Tuning a minibinder against a Plantibacter helix-turn-helix protein

The starting design is a 66-residue minibinder that lays its second and third helices, and the loop between them, against a helix-turn-helix domain-containing protein from Plantibacter. Every complex here is a model, and every binding outcome is predicted from those models rather than measured.

Target sequence: MPRVARPKLSDDARSALATLGEPVNFAILSRLLEQGPLTRGRIAELVEVNRVTVQDHLETLRELGVIEAHPIQEPDGKRHRYEYVVLEQVVSERYRDLGVELGLDRSRPASK

Starting binder: ETLEELERRYGGNPYFRQLFRYYRFADRFRRYVRRHGRRISPELRGIVDQVVRRSRELMREFAAAQ

Folding the sequences together gives this model.
């Protein structure tokens, strides 16, 4: 009896599953997608989590490539601060990778 | 019958366990987006919906083959 091939998880899909399935990460992504670029402090206020914890989650999401940190102009030009943006196309690619692991074809561009 | 019942019965199987994690991941994202009324591209929404449906389908097929 030949063995039936089973779906295999790539390291990227496994990392995405373990990380993006975390409730604080979902909350952060949702706020960034809804409201656009936000600073760490504003994110912490919106998701009601302290700034140190939010920083850990932001670092993880950035390592996944689903958000970026962009420097913003200081009012006095002295200190750097960052705004975080979600890369919706990267989020879509991560879900496509997950779909491939589940046996879905590569997503073709659907008509707009 | 319910995916929770299936997970209780088959969650020790590595294949089923990963399908369930994929399902939970995509379903949580979809529910969170809906609850907060946020707009995402139709492409992203479609892909997430496909992942939810496909993972559920595969889990039920696994259970039926047991």
């Amino acid at each position: 009896m030949p063995r039936v091939a089973r779906p295999k998880l790539s390291d990227d899909a496994r990392s995405a599953l373990a990380t993006l399935g975390e409730p604080v990460n979902f909350a952060i992504l949702s706020r960034l997608l809804e409201q656009g670029p936000l600073t760490r402090g504003r994110i912490a206020e919106l998701v009601e989590v302290n700034r140190v914890t939010v920083q850990d989650h932001l670092e993880t999401l950035r390592e996944l490539g689903v958000i970026e940190a962009h420097p913003i102009q200081e009012p006095d030009g002295k200190r750097h601060r960052y705004e975080y943006v979600v890369l919706e196309q990267v989020v879509s690619e991560r879900y496509r990778d997950l779909g491939v692991e589940l046996g879905l074809d590569r997503s073709r561009p659907a008509s707009k | 019958e319910t995916l929770e019942e299936l997970e209780r019965r088959y969650g020790g199987n590595p294949y089923f366990r990963q399908l369930f994690r994929y399902y939970r991941f995509a379903d949580r994202f979809r529910r969170y987006v809906r609850r907060h009324g946020r707009r995402i591209s139709p492409e992203l929404r479609g892909i997430v919906d496909q992942v939810v449906r496909r993972s559920r389908e595969l889990m039920r097929e696994f259970a039926a083959a047991q």

On binder helix 2, Y22, F25 and F29 cover a largely hydrophobic surface that includes target F26, L33, Y95, L98 and L102. In the loop, binder S41 hydrogen-bonds to target E88. Helix 3 runs from a salt bridge between binder E43 and target R96, past target Y95, to a cluster around target L102.

Each round makes one swap in the parent sequence, meaning the best design so far. Swaps always name binder residues.

Round 1. Is R38V good or bad for binding? Result: good, by prediction. In the binder's loop, R38 has no lasting partner, whereas valine rests against target L33 and E34. A short, branched hydrocarbon probably suits the leucine better than a long, charged chain does. Farther off, binder Y15 picks up contact with target R6 and a hydrogen bond to the backbone of A5. R38V joins the parent sequence.

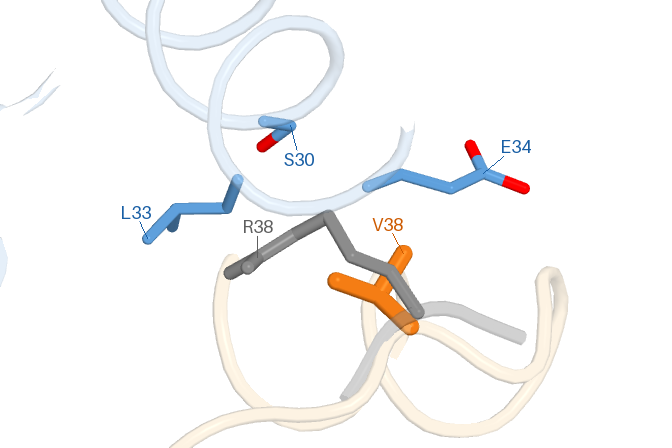
R38V beside target S30, L33 and E34, with the old side chain in gray, the new one in orange and target residues in blue. In every panel, a dashed line is a polar contact in that particular model; the discussion ignores those that don't recur across predictions.

Round 2. What does L58E do to affinity for the target? Result: it lowers predicted affinity sharply. L58, on binder helix 3, lies against target L102, and with glutamate there the binder cannot be placed reliably. Putting a charge against a hydrophobic side chain is a likely cause. L58 stays.

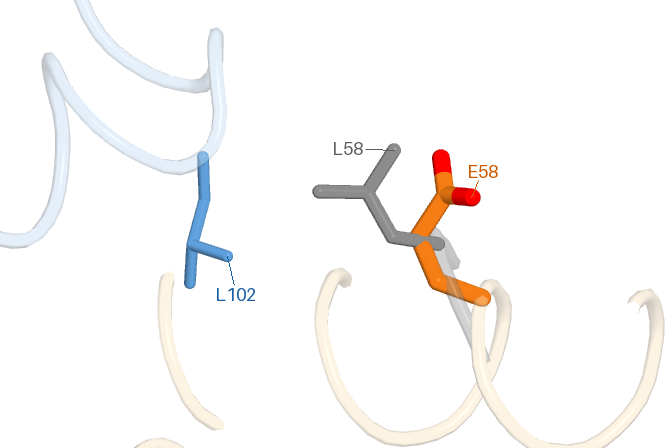
L58E beside target L102.

Round 3. Does the L58S variant bind more tightly or more loosely than the parent sequence? Result: far more loosely, the prediction says. Again the contact with target L102 gives way to an uncertain complex. Serine is small and uncharged, so the shared problem seems to be the loss of leucine's nonpolar bulk. The swap is dropped.

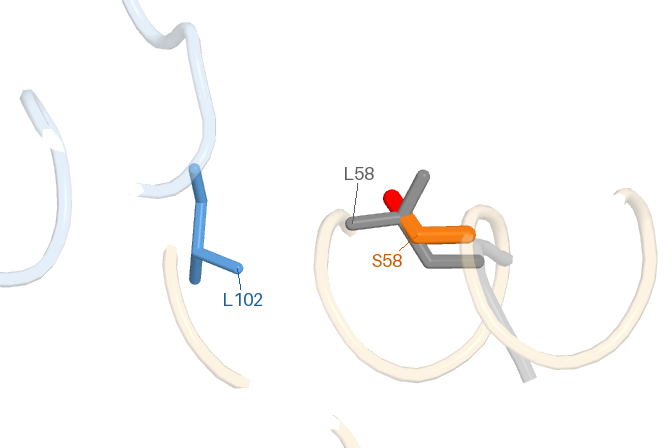
L58S beside target L102.

Round 4. True or false: the E43I variant and the parent sequence bind about equally? Result: false; the variant is predicted to bind worse. Binder E43, early in helix 3, pairs with target R96 in the starting design but has no stable contact in the current parent sequence. Isoleucine yields no dependable arrangement, so contacts alone do not explain the loss. E43 stays.

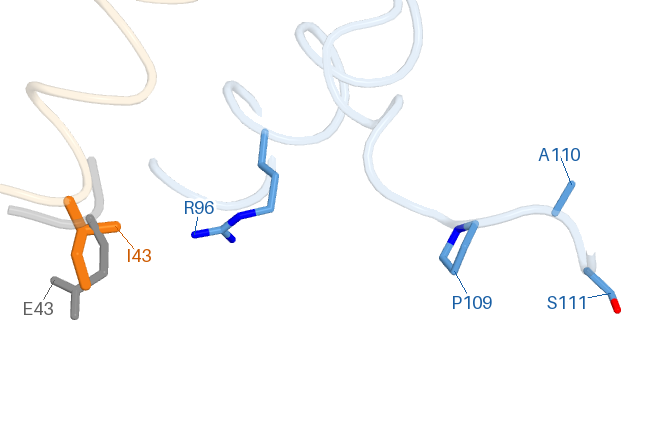
E43I with target R96, P109, A110 and S111.

Round 5. We need a binder at least as good as the parent sequence, so does F29Y clear that bar? Result: no, its predicted binding falls short. F29, on binder helix 2, nestles among target F26, L33 and Y95, while the tyrosine variant has no convincing fit. The added hydroxyl may be costly to bury among those neighbors. F29 is retained.

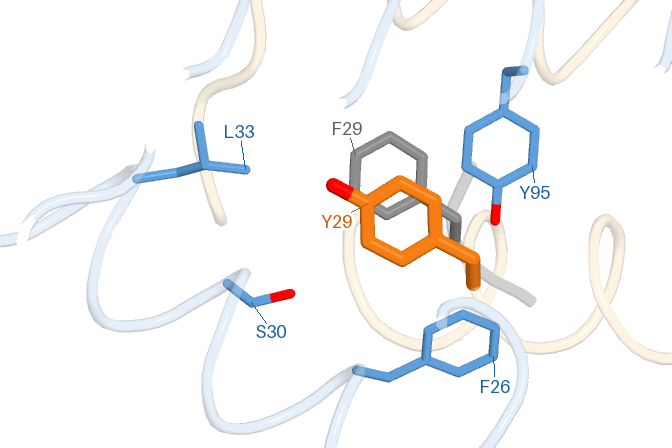
F29Y among target F26, S30, L33 and Y95.

Round 6. Is L44Y good or bad for binding? Result: very bad, as modeled. Binder L44, on helix 3, sits against target E88, V91 and S92. With tyrosine, the binder's placement becomes unclear, perhaps because a rigid ring is too large for the space leucine fills. The parent sequence keeps L44.

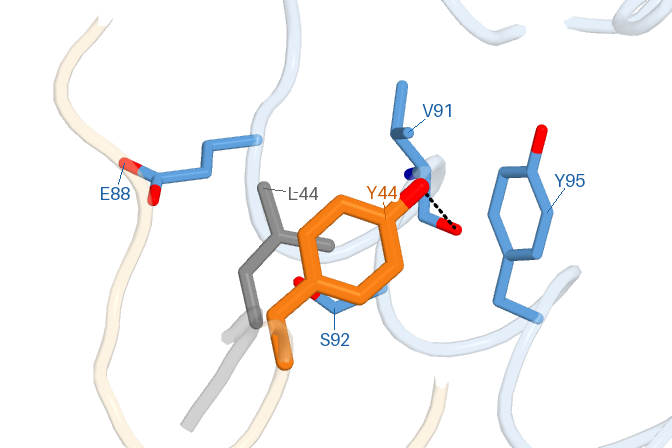
L44Y among target E88, V91, S92 and Y95.

Round 7. What does E43L do to affinity? Result: it lowers the computed affinity. Binder E43 has no persistent contact to lose here, yet leucine, like isoleucine, leaves the complex poorly defined. Together the two suggest that a negative charge near target R96 helps even without a fixed salt bridge. The swap is set aside.

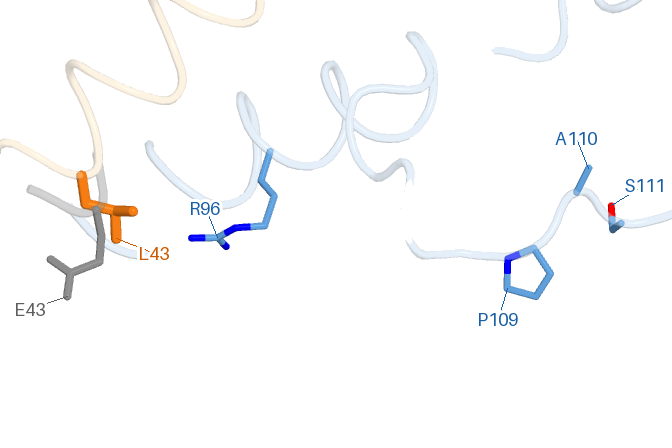
E43L with target R96, P109, A110 and S111.

Round 8. Does R54I make the binder hold on more tightly or more loosely? Result: more loosely, by prediction. From helix 3, binder R54 hydrogen-bonds to the backbone of target L102 and leans on L102 and L104. Isoleucine's side chain has neither that reach nor a hydrogen-bond donor, which may be why no trustworthy complex emerges. R54 remains.

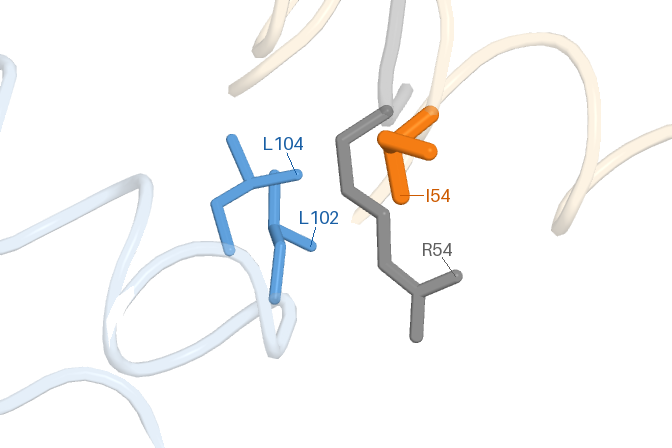
R54I beside target L102 and L104.

Round 9. True or false: Y22I leaves binding about where it is? Result: false; the variant is predicted to bind far better. On binder helix 2, Y22 touches target L9, L17, L98, E101 and L102, and isoleucine keeps only L9 and L102. Elsewhere, binder F25 gains target L20 and binder L44 gains target Y95, while binder Y15 loses its hydrogen bond to target A5 and binder V51 loses target L98. A smaller, fully nonpolar side chain may let the helices settle better on this leucine-rich surface. Y22I is carried forward.

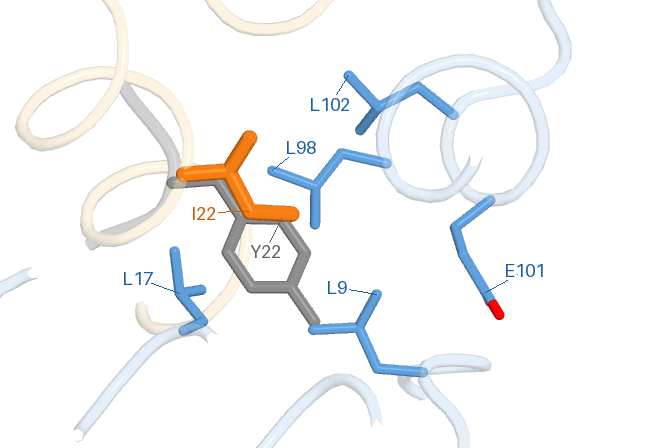
Y22I among target L9, L17, L98, E101 and L102.

Round 10. Is the Y15H variant at least as good as the new parent sequence? Result: yes, it about matches it in predicted binding. Binder Y15, on helix 2, only grazes target R6 and P7. Histidine rests on R6 and hydrogen-bonds to its backbone, but a bond to a loop may do little more than replace one to water. Y15 stays.

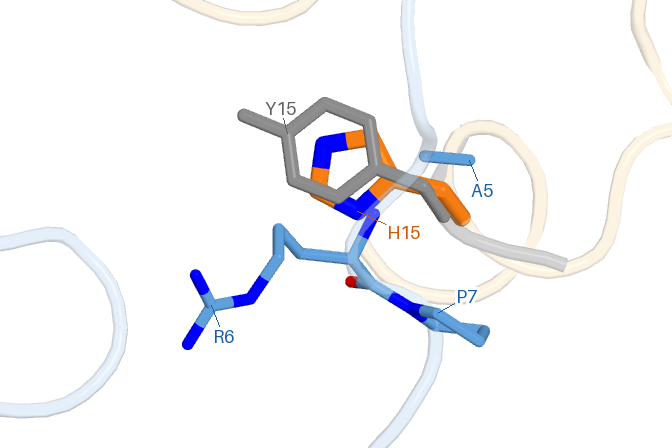
Y15H beside target A5, R6 and P7.

Round 11. Is A26L good or bad for binding? Result: bad, by a wide predicted margin. A26, on binder helix 2, just brushes target Y95. Leucine makes fuller contact with that ring, but neighboring binder F25 loses target L17. The extra bulk plausibly props the helix away from its best position. Alanine is kept.

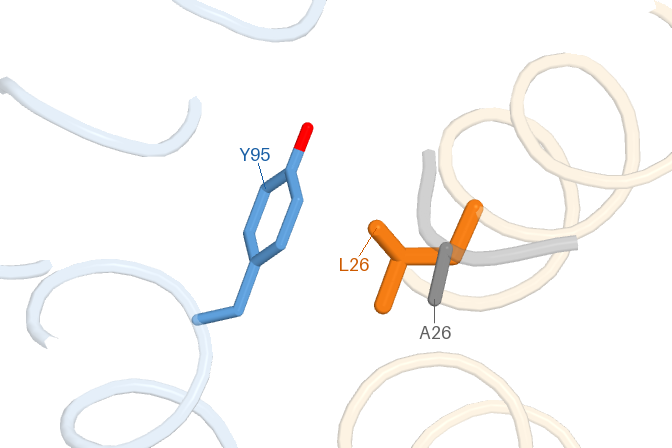
A26L beside target Y95.

Round 12. What does Q50W do to affinity? Result: it leaves predicted affinity about unchanged. Binder Q50, on helix 3, skims target L104 and P109. Tryptophan spreads over target G99, L102, L104 and A110, while binder R54 loses its contact with L104, so the gain and loss may cancel. The swap is not adopted.

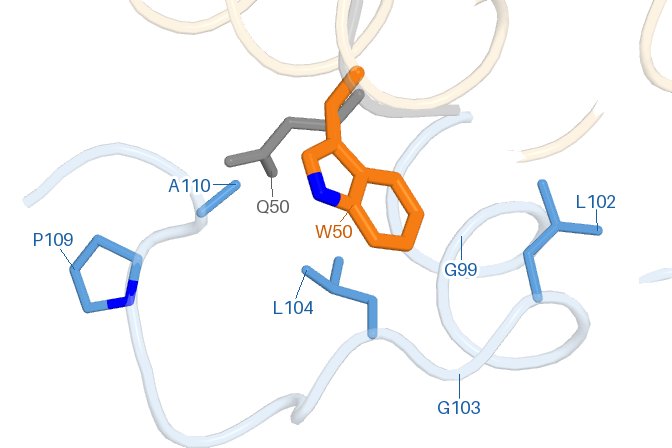
Q50W with target G99, L102, L104, P109 and A110.

Round 13. Does the L58M variant bind more tightly or more loosely than the parent sequence? Result: neither; it is expected to bind about as well. Methionine meets target L102 just as leucine does. Set beside glutamate and serine, this suggests that the position needs a sizable hydrophobic side chain, with some freedom of shape. L58 stays.

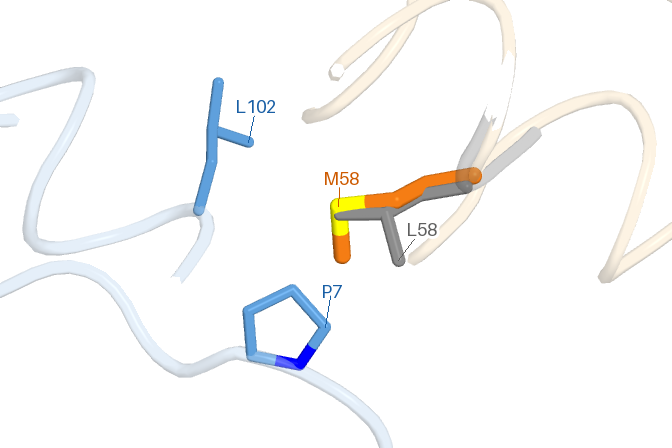
L58M with target P7 and L102.

Round 14. True or false: the E43D variant and the parent sequence bind about equally? Result: true, as computed. In this parent sequence binder E43 again forms a salt bridge with target R96, and the shorter aspartate preserves it. Given the two hydrophobic swaps here, charge appears to matter more than length. E43 is retained.

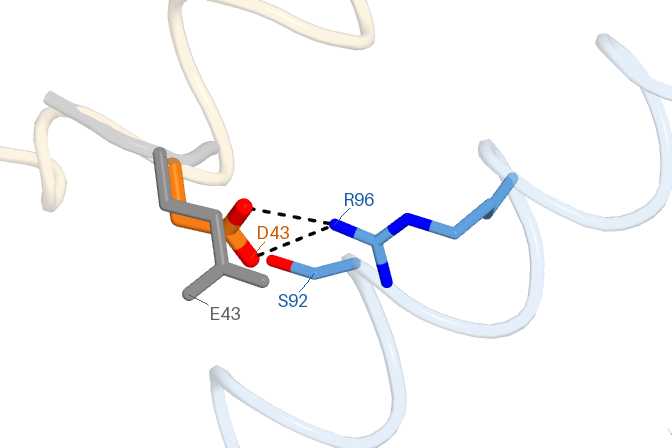
E43D beside target S92 and R96.

Round 15. Does F25V meet the bar set by the parent sequence? Result: yes, and it is predicted to surpass it. On binder helix 2, F25 contacts target L17, L20, G21, Y95 and L98. Valine keeps L17, L20 and G21, while binder Y32 gains target F26 and binder E43 gains target S92. As at position 22, trimming a ring may help the rest of the interface seat itself. F25V enters the parent sequence.

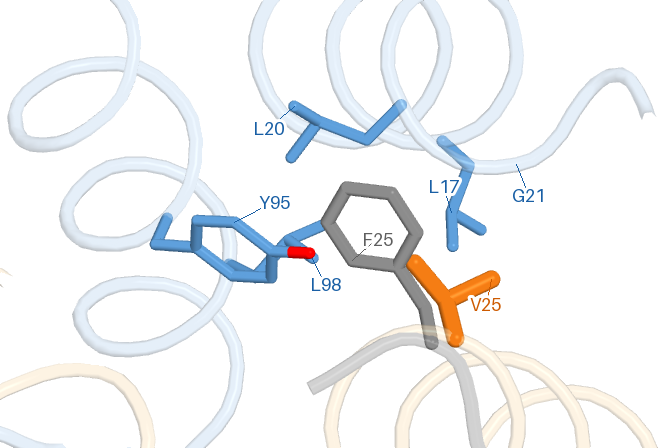
F25V among target L17, L20, G21, Y95 and L98.

Round 16. Is Q50E good or bad for binding? Result: neither, by prediction. Glutamine lightly touches target L104 and A110, and glutamate only brushes L104. Binder Y32 gains target E34 and binder V51 gains target L102, with no evident benefit. Position 50 seems peripheral enough to accept either a charge or a large ring. Q50 stays.

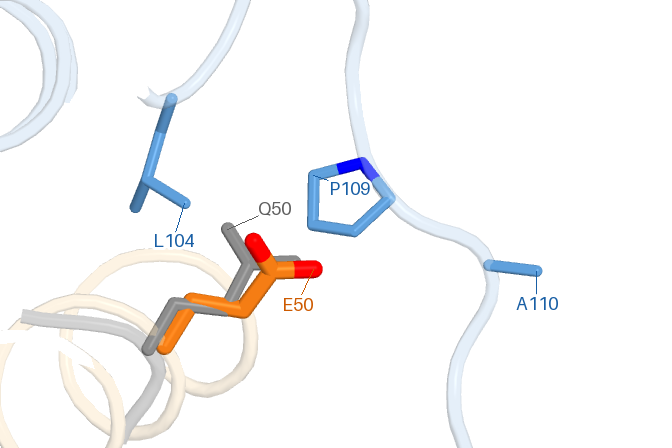
Q50E with target L104, P109 and A110.

The best design of the series carries Y22I/F25V/R38V. It is predicted to bind far better than the starting design, and its interface is modeled with confidence.

Final binder: ETLEELERRYGGNPYFRQLFRIYRVADRFRRYVRRHGVRISPELRGIVDQVVRRSRELMREFAAAQ

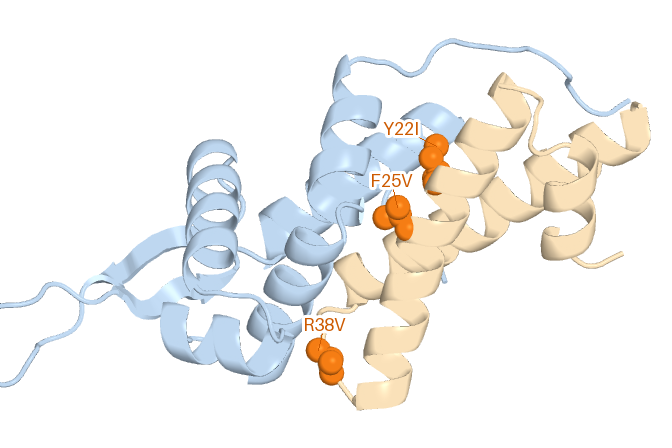
The whole final complex, with the target in pale blue, the binder in pale orange and the Y22I/F25V/R38V side chains as orange spheres.

So what does this target want from a binder? The predictions favor compact, branched hydrophobic residues at three binder positions: I22 against target L17, L98 and L102; V25 against target L17, L20 and G21; and V38 against target L33 and E34. Around target Y95, they favor keeping the binder's small A26, its hydroxyl-free F29 and its aliphatic L44. Binder I47 and V48 also cover that ring, and binder S41 bonds to target E88, though no swap tests them.

On helix 3, the predictions favor an acidic residue at binder position 43 facing target R96, arginine at 54 reaching the backbone of target L102, and leucine or methionine at 58 against that same residue. Binder positions 15 and 50 tolerate the alternatives tried. The changes to avoid are extra bulk at 26 or 44, a hydroxyl at 29, hydrophobic replacements for the charges at 43 and 54, and polar residues at 58. On this surface, predicted binding seems to depend more on how well a side chain fits than on how much of the target it touches.